Substitutions in a helical minibinder against a ferritin-like protein

The target, a ferritin-like domain-containing protein from a Thermoproteota archaeon: MEGEKLIQFLRKQIDLENEIVEEGNRSVEGIRNELVRELIRGIALDSMKRANMLRATIALLSGAKIFLTEEREKISDQIKRHIELEKTAMETYSSLLDQVLDERVKLLLDYILKDEKRHHQLLLRIDSTIVRAGTLREKDAWDMFWRYSVFHGLQEVDHRVN

The starting 72-residue minibinder: EDDMDKLEDQMEKIARLQKKRFKTLLKLGKSGGPSVKEALEVYQESRDEIDEAFAELMDNVYEDYRRRKRRR

The site is a long, mostly helical surface. The binder's two helices run from a hydrophobic patch around target L35, L39 and I43, across the charged target D46 and R50, to another patch around target F9, L54 and W142. All structures and outcomes here come from computation, and none is measured. Each round modifies the baseline, meaning the best design so far.

Against the target, the E8L+Y43G variant is predicted to perform worse than the starting baseline. Binder position 8 still touches target F9, but glycine removes the ring that lay against target L39, I43 and Y111. That lost packing is the likelier cause, though the substitutions are not separated.

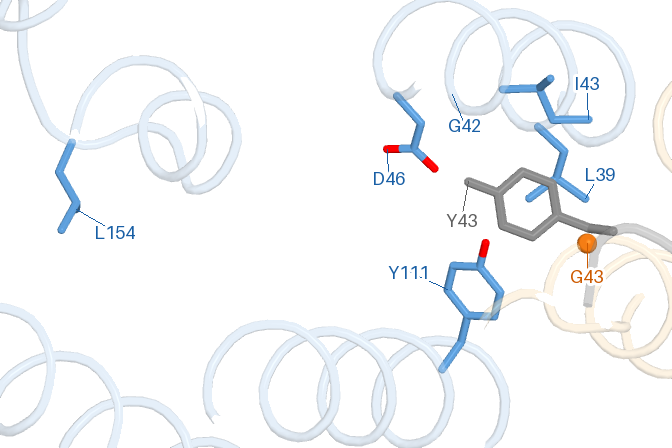
Y43G near target L39, I43 and Y111, with the old side chain gray, the new one orange and target residues blue. Each close-up shows one of several predicted models, with close polar atoms joined by dashes; the discussion ignores those that don't recur across predictions.

With R21N+L40Y, predicted binding deteriorates. In the baseline, binder R21 forms a salt bridge with target D46, and binder L40 rests on target L107 and L108. The variant cannot be placed reliably, so there are no new contacts to explain the result.

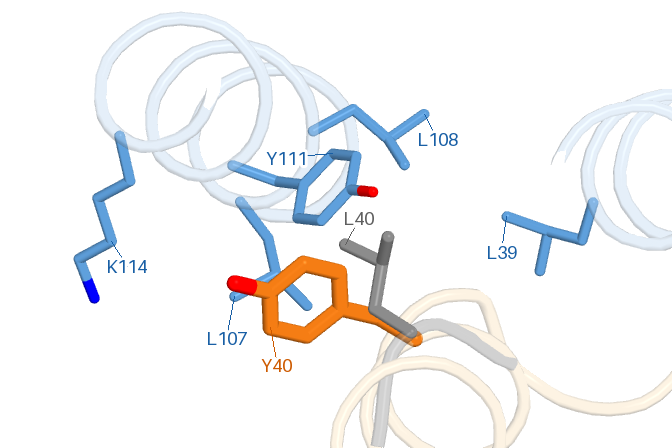
L40Y near target L39, L107, L108 and Y111.

The V36L+F54L variant probably binds worse, by the prediction. On helix 2, binder position 36 trades target L108 for L107, and position 54 trades target L54 for W146. Both stay hydrophobic, so shape may be the problem at either.

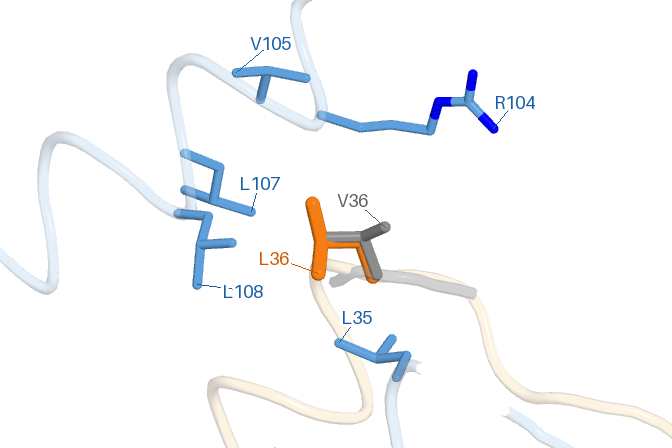
V36L near target L35, R104, L107 and L108.

Given F22L, we would expect improved binding. This helix 1 leucine keeps the ring's contacts with target E23 and G24 and adds target I40, while binder K30 reaches target I31. A smaller, branched side chain seems to fit this helix face better. F22L joins the baseline.

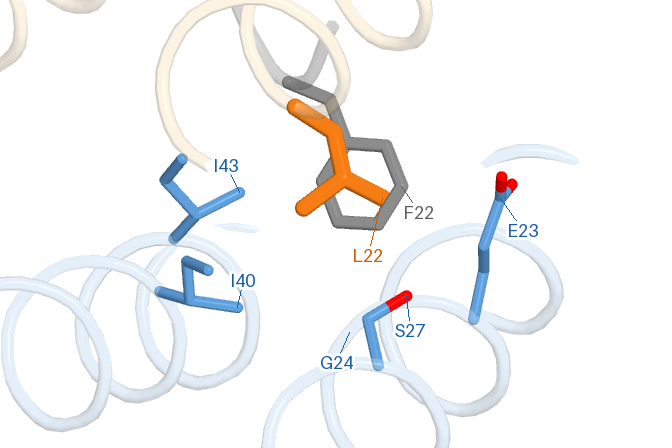
F22L near target E23, G24 and I40.

L26F+Y43L, placed in the baseline, shifts predicted binding sharply for the worse. Binder position 26 loses target I40. Position 43 keeps target L39 and I43 but gives up target G42, Y111 and a hydrogen bond to D46, which a leucine side chain cannot make. Either change could be responsible.

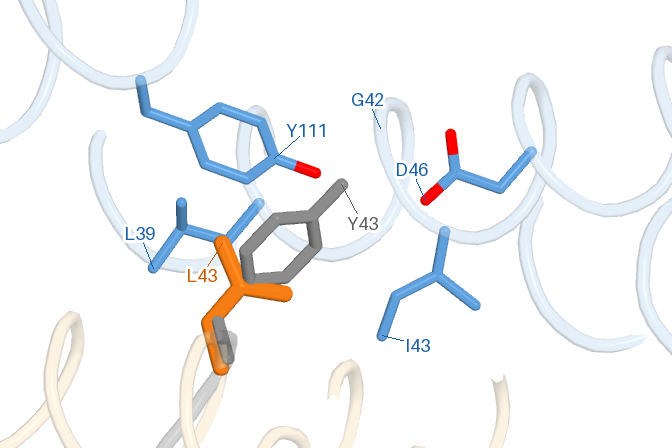
Y43L near target L39, I43, D46 and Y111.

Here G29Y greatly lowers predicted binding. The glycine only grazes target I31, N33 and V36, whereas tyrosine presses against them, but binder L22, L25 and L26 all lose packing. The ring may be propping helix 1 away from its seat.

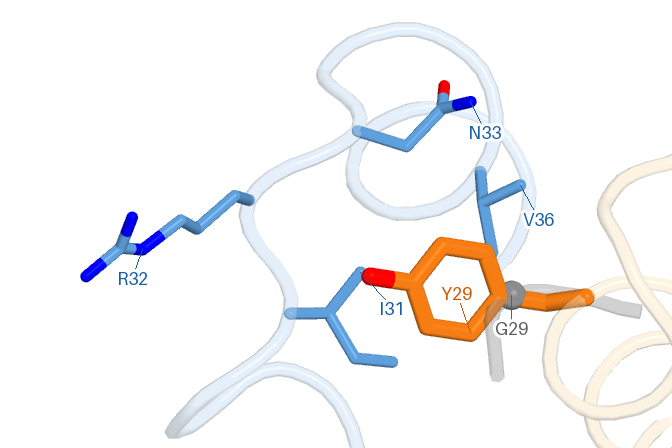
G29Y near target I31, N33 and V36.

The V61G variant is computed to perform far worse than the baseline. Binder V61 sits against target L6, and without it no dependable complex emerges. Glycine both removes a hydrophobic side chain and tends to destabilize helices, and either could matter.

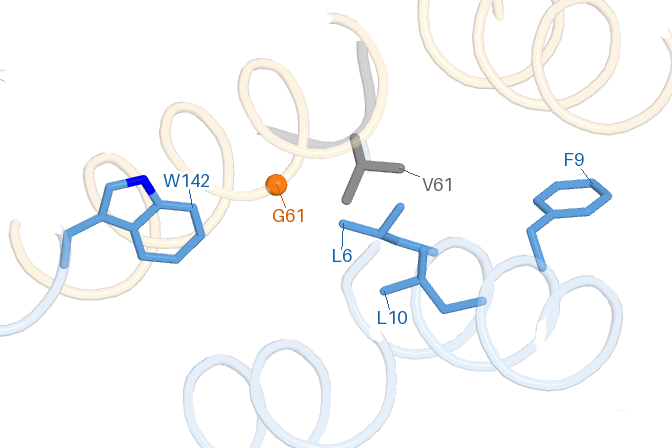
V61G near target L6, L10 and W142.

For Y43F+M58S, modelled binding deteriorates severely. Binder F43 keeps the ring's packing but lacks the hydroxyl that bonded to target D46. Binder S58 makes no stable contact where methionine lay on target L54 and F145, and binder Q18 loses its hydrogen bonds to target E17 and R50. The cost cannot be divided between the substitutions.

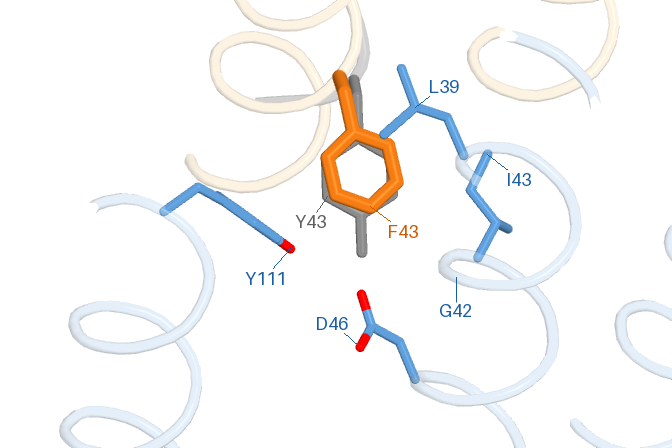
Y43F near target I43, D46 and Y111.

The L25W+I50V variant is likely to bind worse, as modelled. Binder W25 adds target V36 to the leucine's contacts with target L39, I40 and I43, but binder L22 and L26 lose packing, which suggests crowding. Binder position 50 only brushes target R50 either way, though it may still contribute.

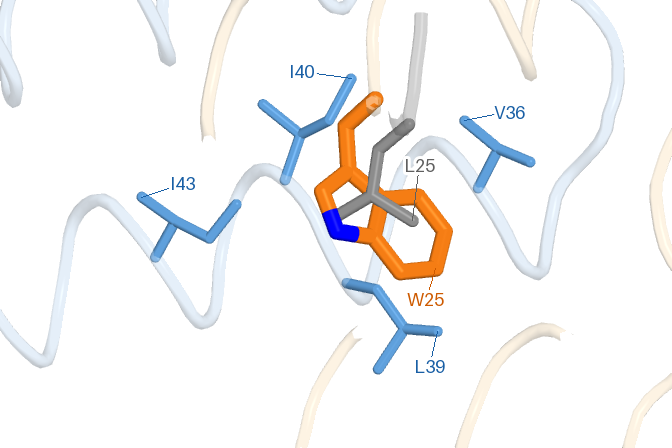
L25W near target V36, L39, I40 and I43.

Given D51E, expected binding is about unaltered, and the baseline stays. Either acid on helix 2 pairs with target R50, which may explain the tolerance, although glutamate leaves target H152 and approaches the like charge of target D46.

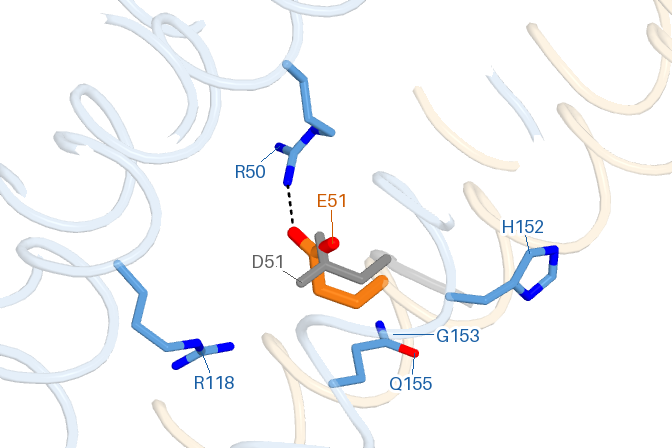
D51E near target R50 and H152.

Putting L25R into the baseline gives a large unfavorable shift in predicted binding. No trustworthy pose results, but the leucine lay among target L39, I40 and I43, where burying a charge would presumably be costly.

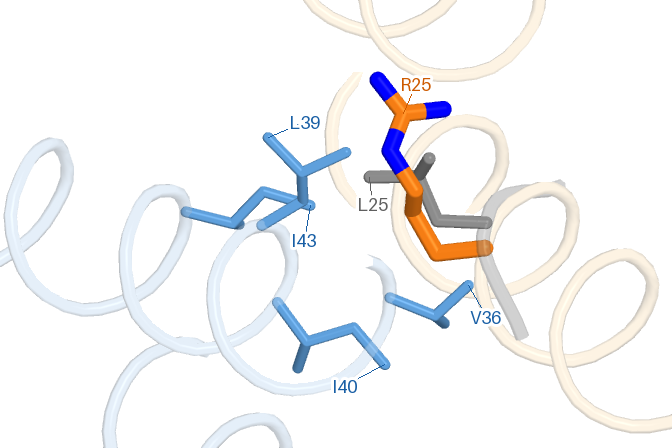
L25R near target L39, I40 and I43.

In this round K69Y keeps predicted binding roughly steady and is not retained. Near the binder's C-terminus, a salt bridge to target E138 gives way to a glancing contact with target L61. That ion pair apparently contributes little.

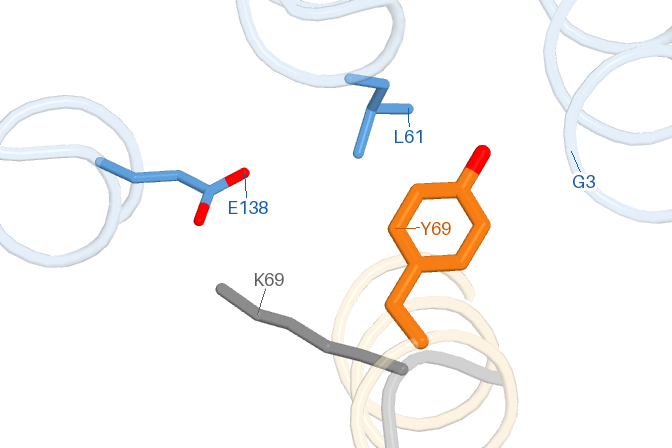
K69Y near target L61 and E138.

Against the target, the A39L+Q44I variant is predicted to perform far better. Binder L39 reaches beyond target L35 to V36. Where glutamine hardly met target Y111, binder I44 lies against target L108, Y111 and I112. Binder L40 also gains target L109, although binder Y43 and R47 let go of target Y111. Fuller burial of this hydrophobic surface by helix 2 is a plausible reason. The credit belongs to the pair, and both enter the baseline.

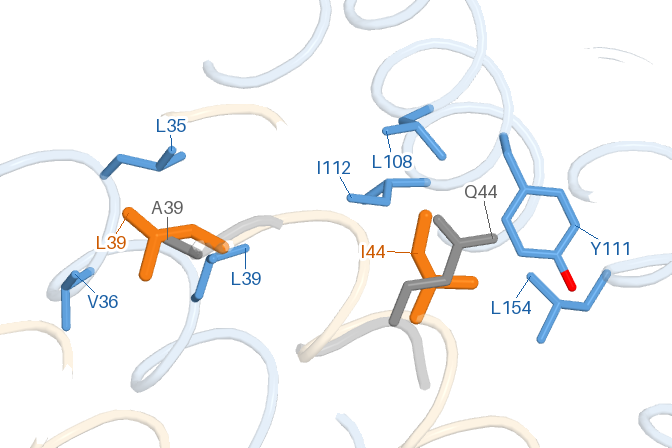
Q44I and A39L near target L35, V36, L108, Y111 and I112.

With F54I+D64M, computed binding deteriorates steeply from the new baseline. Binder F54 spans target Q13, R50, L54 and W146, while isoleucine holds only R50. Binder M64 makes firmer contact with target L6, but that seems not to offset the missing ring.

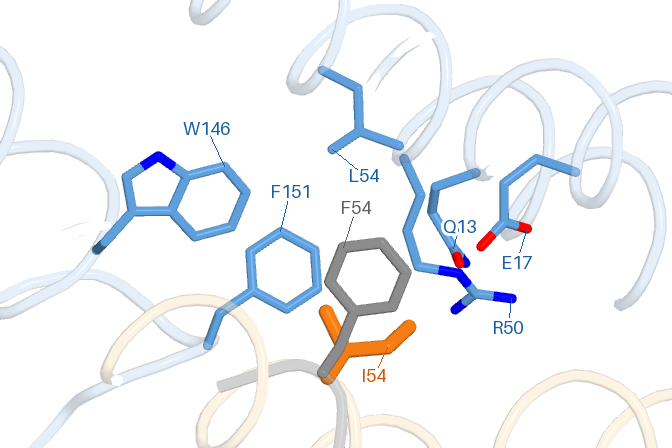
F54I near target Q13, R50, L54 and W146.

The L40I variant is predicted to bind much worse. Binder L40 nestles among target L35, L39, L108 and L109, and its isomer keeps only L108. Branching closer to the backbone probably denies it the shape this pocket needs.

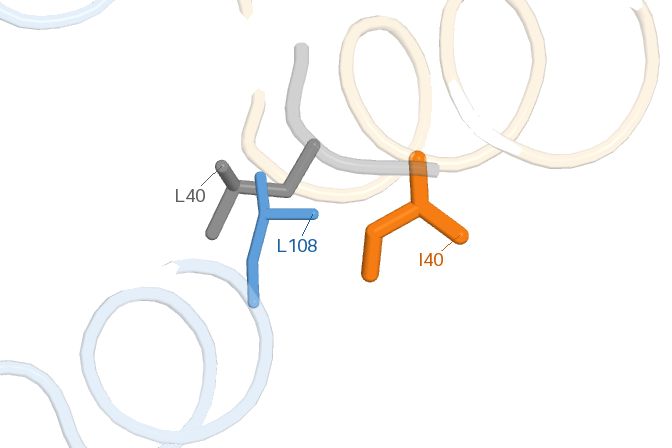
L40I near target L108, with the old binder laid onto the new pose.

Given V36D+D51E, we would expect diminished binding. Binder D36 exchanges packing on target V105 for a salt bridge to target R104, and binder L40 loses target L108 and L109. Binder E51 again pairs with target R50 near D46. Since D51E alone was neutral on an earlier baseline, suspicion falls on the new charge beside the hydrophobic patch.

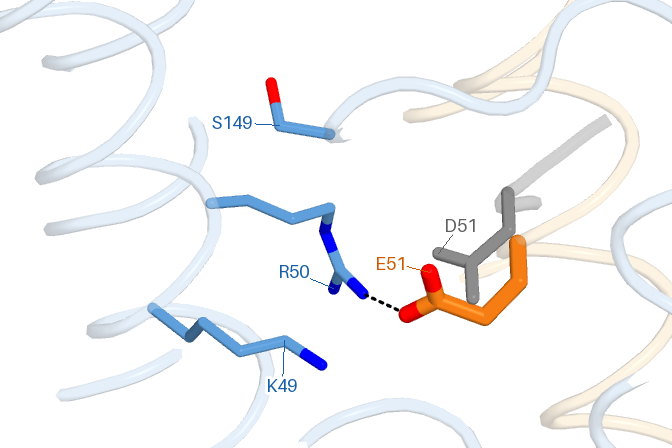
D51E near target K49, R50 and S149.

L25I+L57Y, placed in the baseline, shifts modelled binding unfavorably. Binder position 25 keeps target I43 but loses target L39, while position 57 moves from target F9 to Q13. Each gives up a hydrophobic partner, so either may account for the decline.

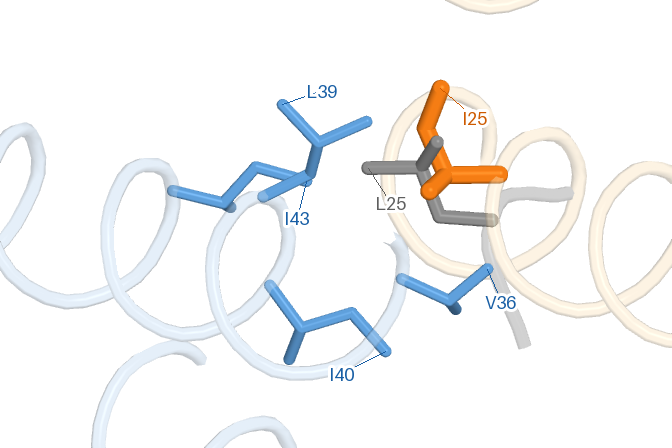
L25I near target L39, I40 and I43.

Here R21L sharply lowers predicted binding. The binder's leucine still touches target I43 but cannot replace the salt bridge to target D46, which suggests that the arginine's charge matters at this position.

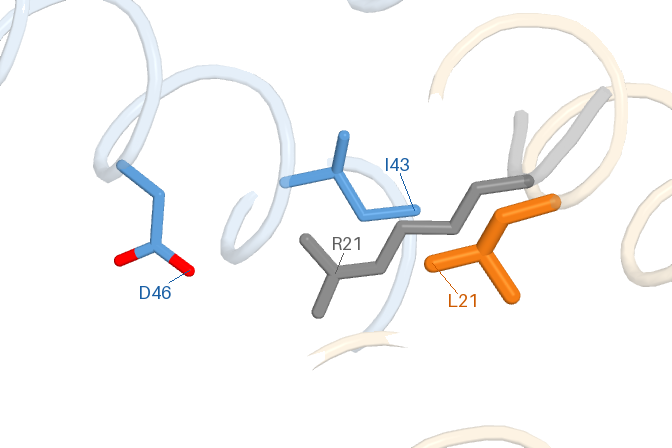
R21L near target I43 and D46.

The best design overall carries F22L+A39L+Q44I, and its confidently modelled interface is predicted to bind far better than the start: EDDMDKLEDQMEKIARLQKKRLKTLLKLGKSGGPSVKELLEVYIESRDEIDEAFAELMDNVYEDYRRRKRRR

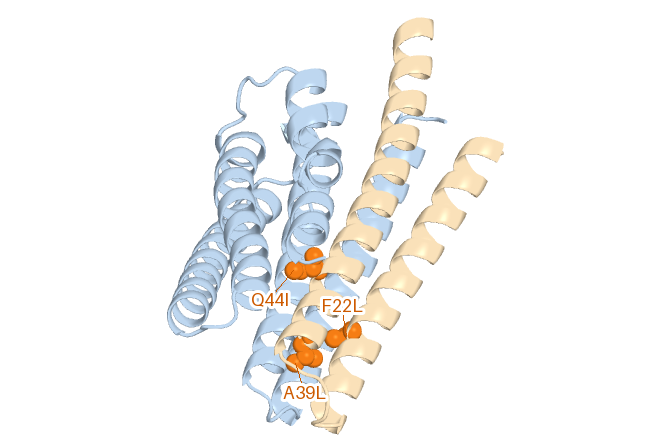
The final complex, with the target pale blue, the binder pale orange and the side chains changed by F22L+A39L+Q44I as orange spheres.

The predictions favor closely fitted aliphatic side chains over the target surface formed by L35, V36, L39, I40, I43, L108 and I112. On the binder, that means leucine at 22, 25 and 40, and L39 together with I44, with room left at G29. Hydrophobicity alone is not enough, since even isoleucine at 40 fares badly.

In the polar middle, they favor binder R21 opposite target D46, and accept either acid at binder 51 opposite target R50. Farther along, binder V61 should keep its hydrophobic contact with target L6. Binder Y43, F54 and M58 also look worth keeping, though that evidence comes only from paired substitutions, while binder K69 appears replaceable. The predictions argue against charge in the hydrophobic patch, large rings at binder 29 and probably 25, and cutting packed helix 2 side chains down to glycine or serine.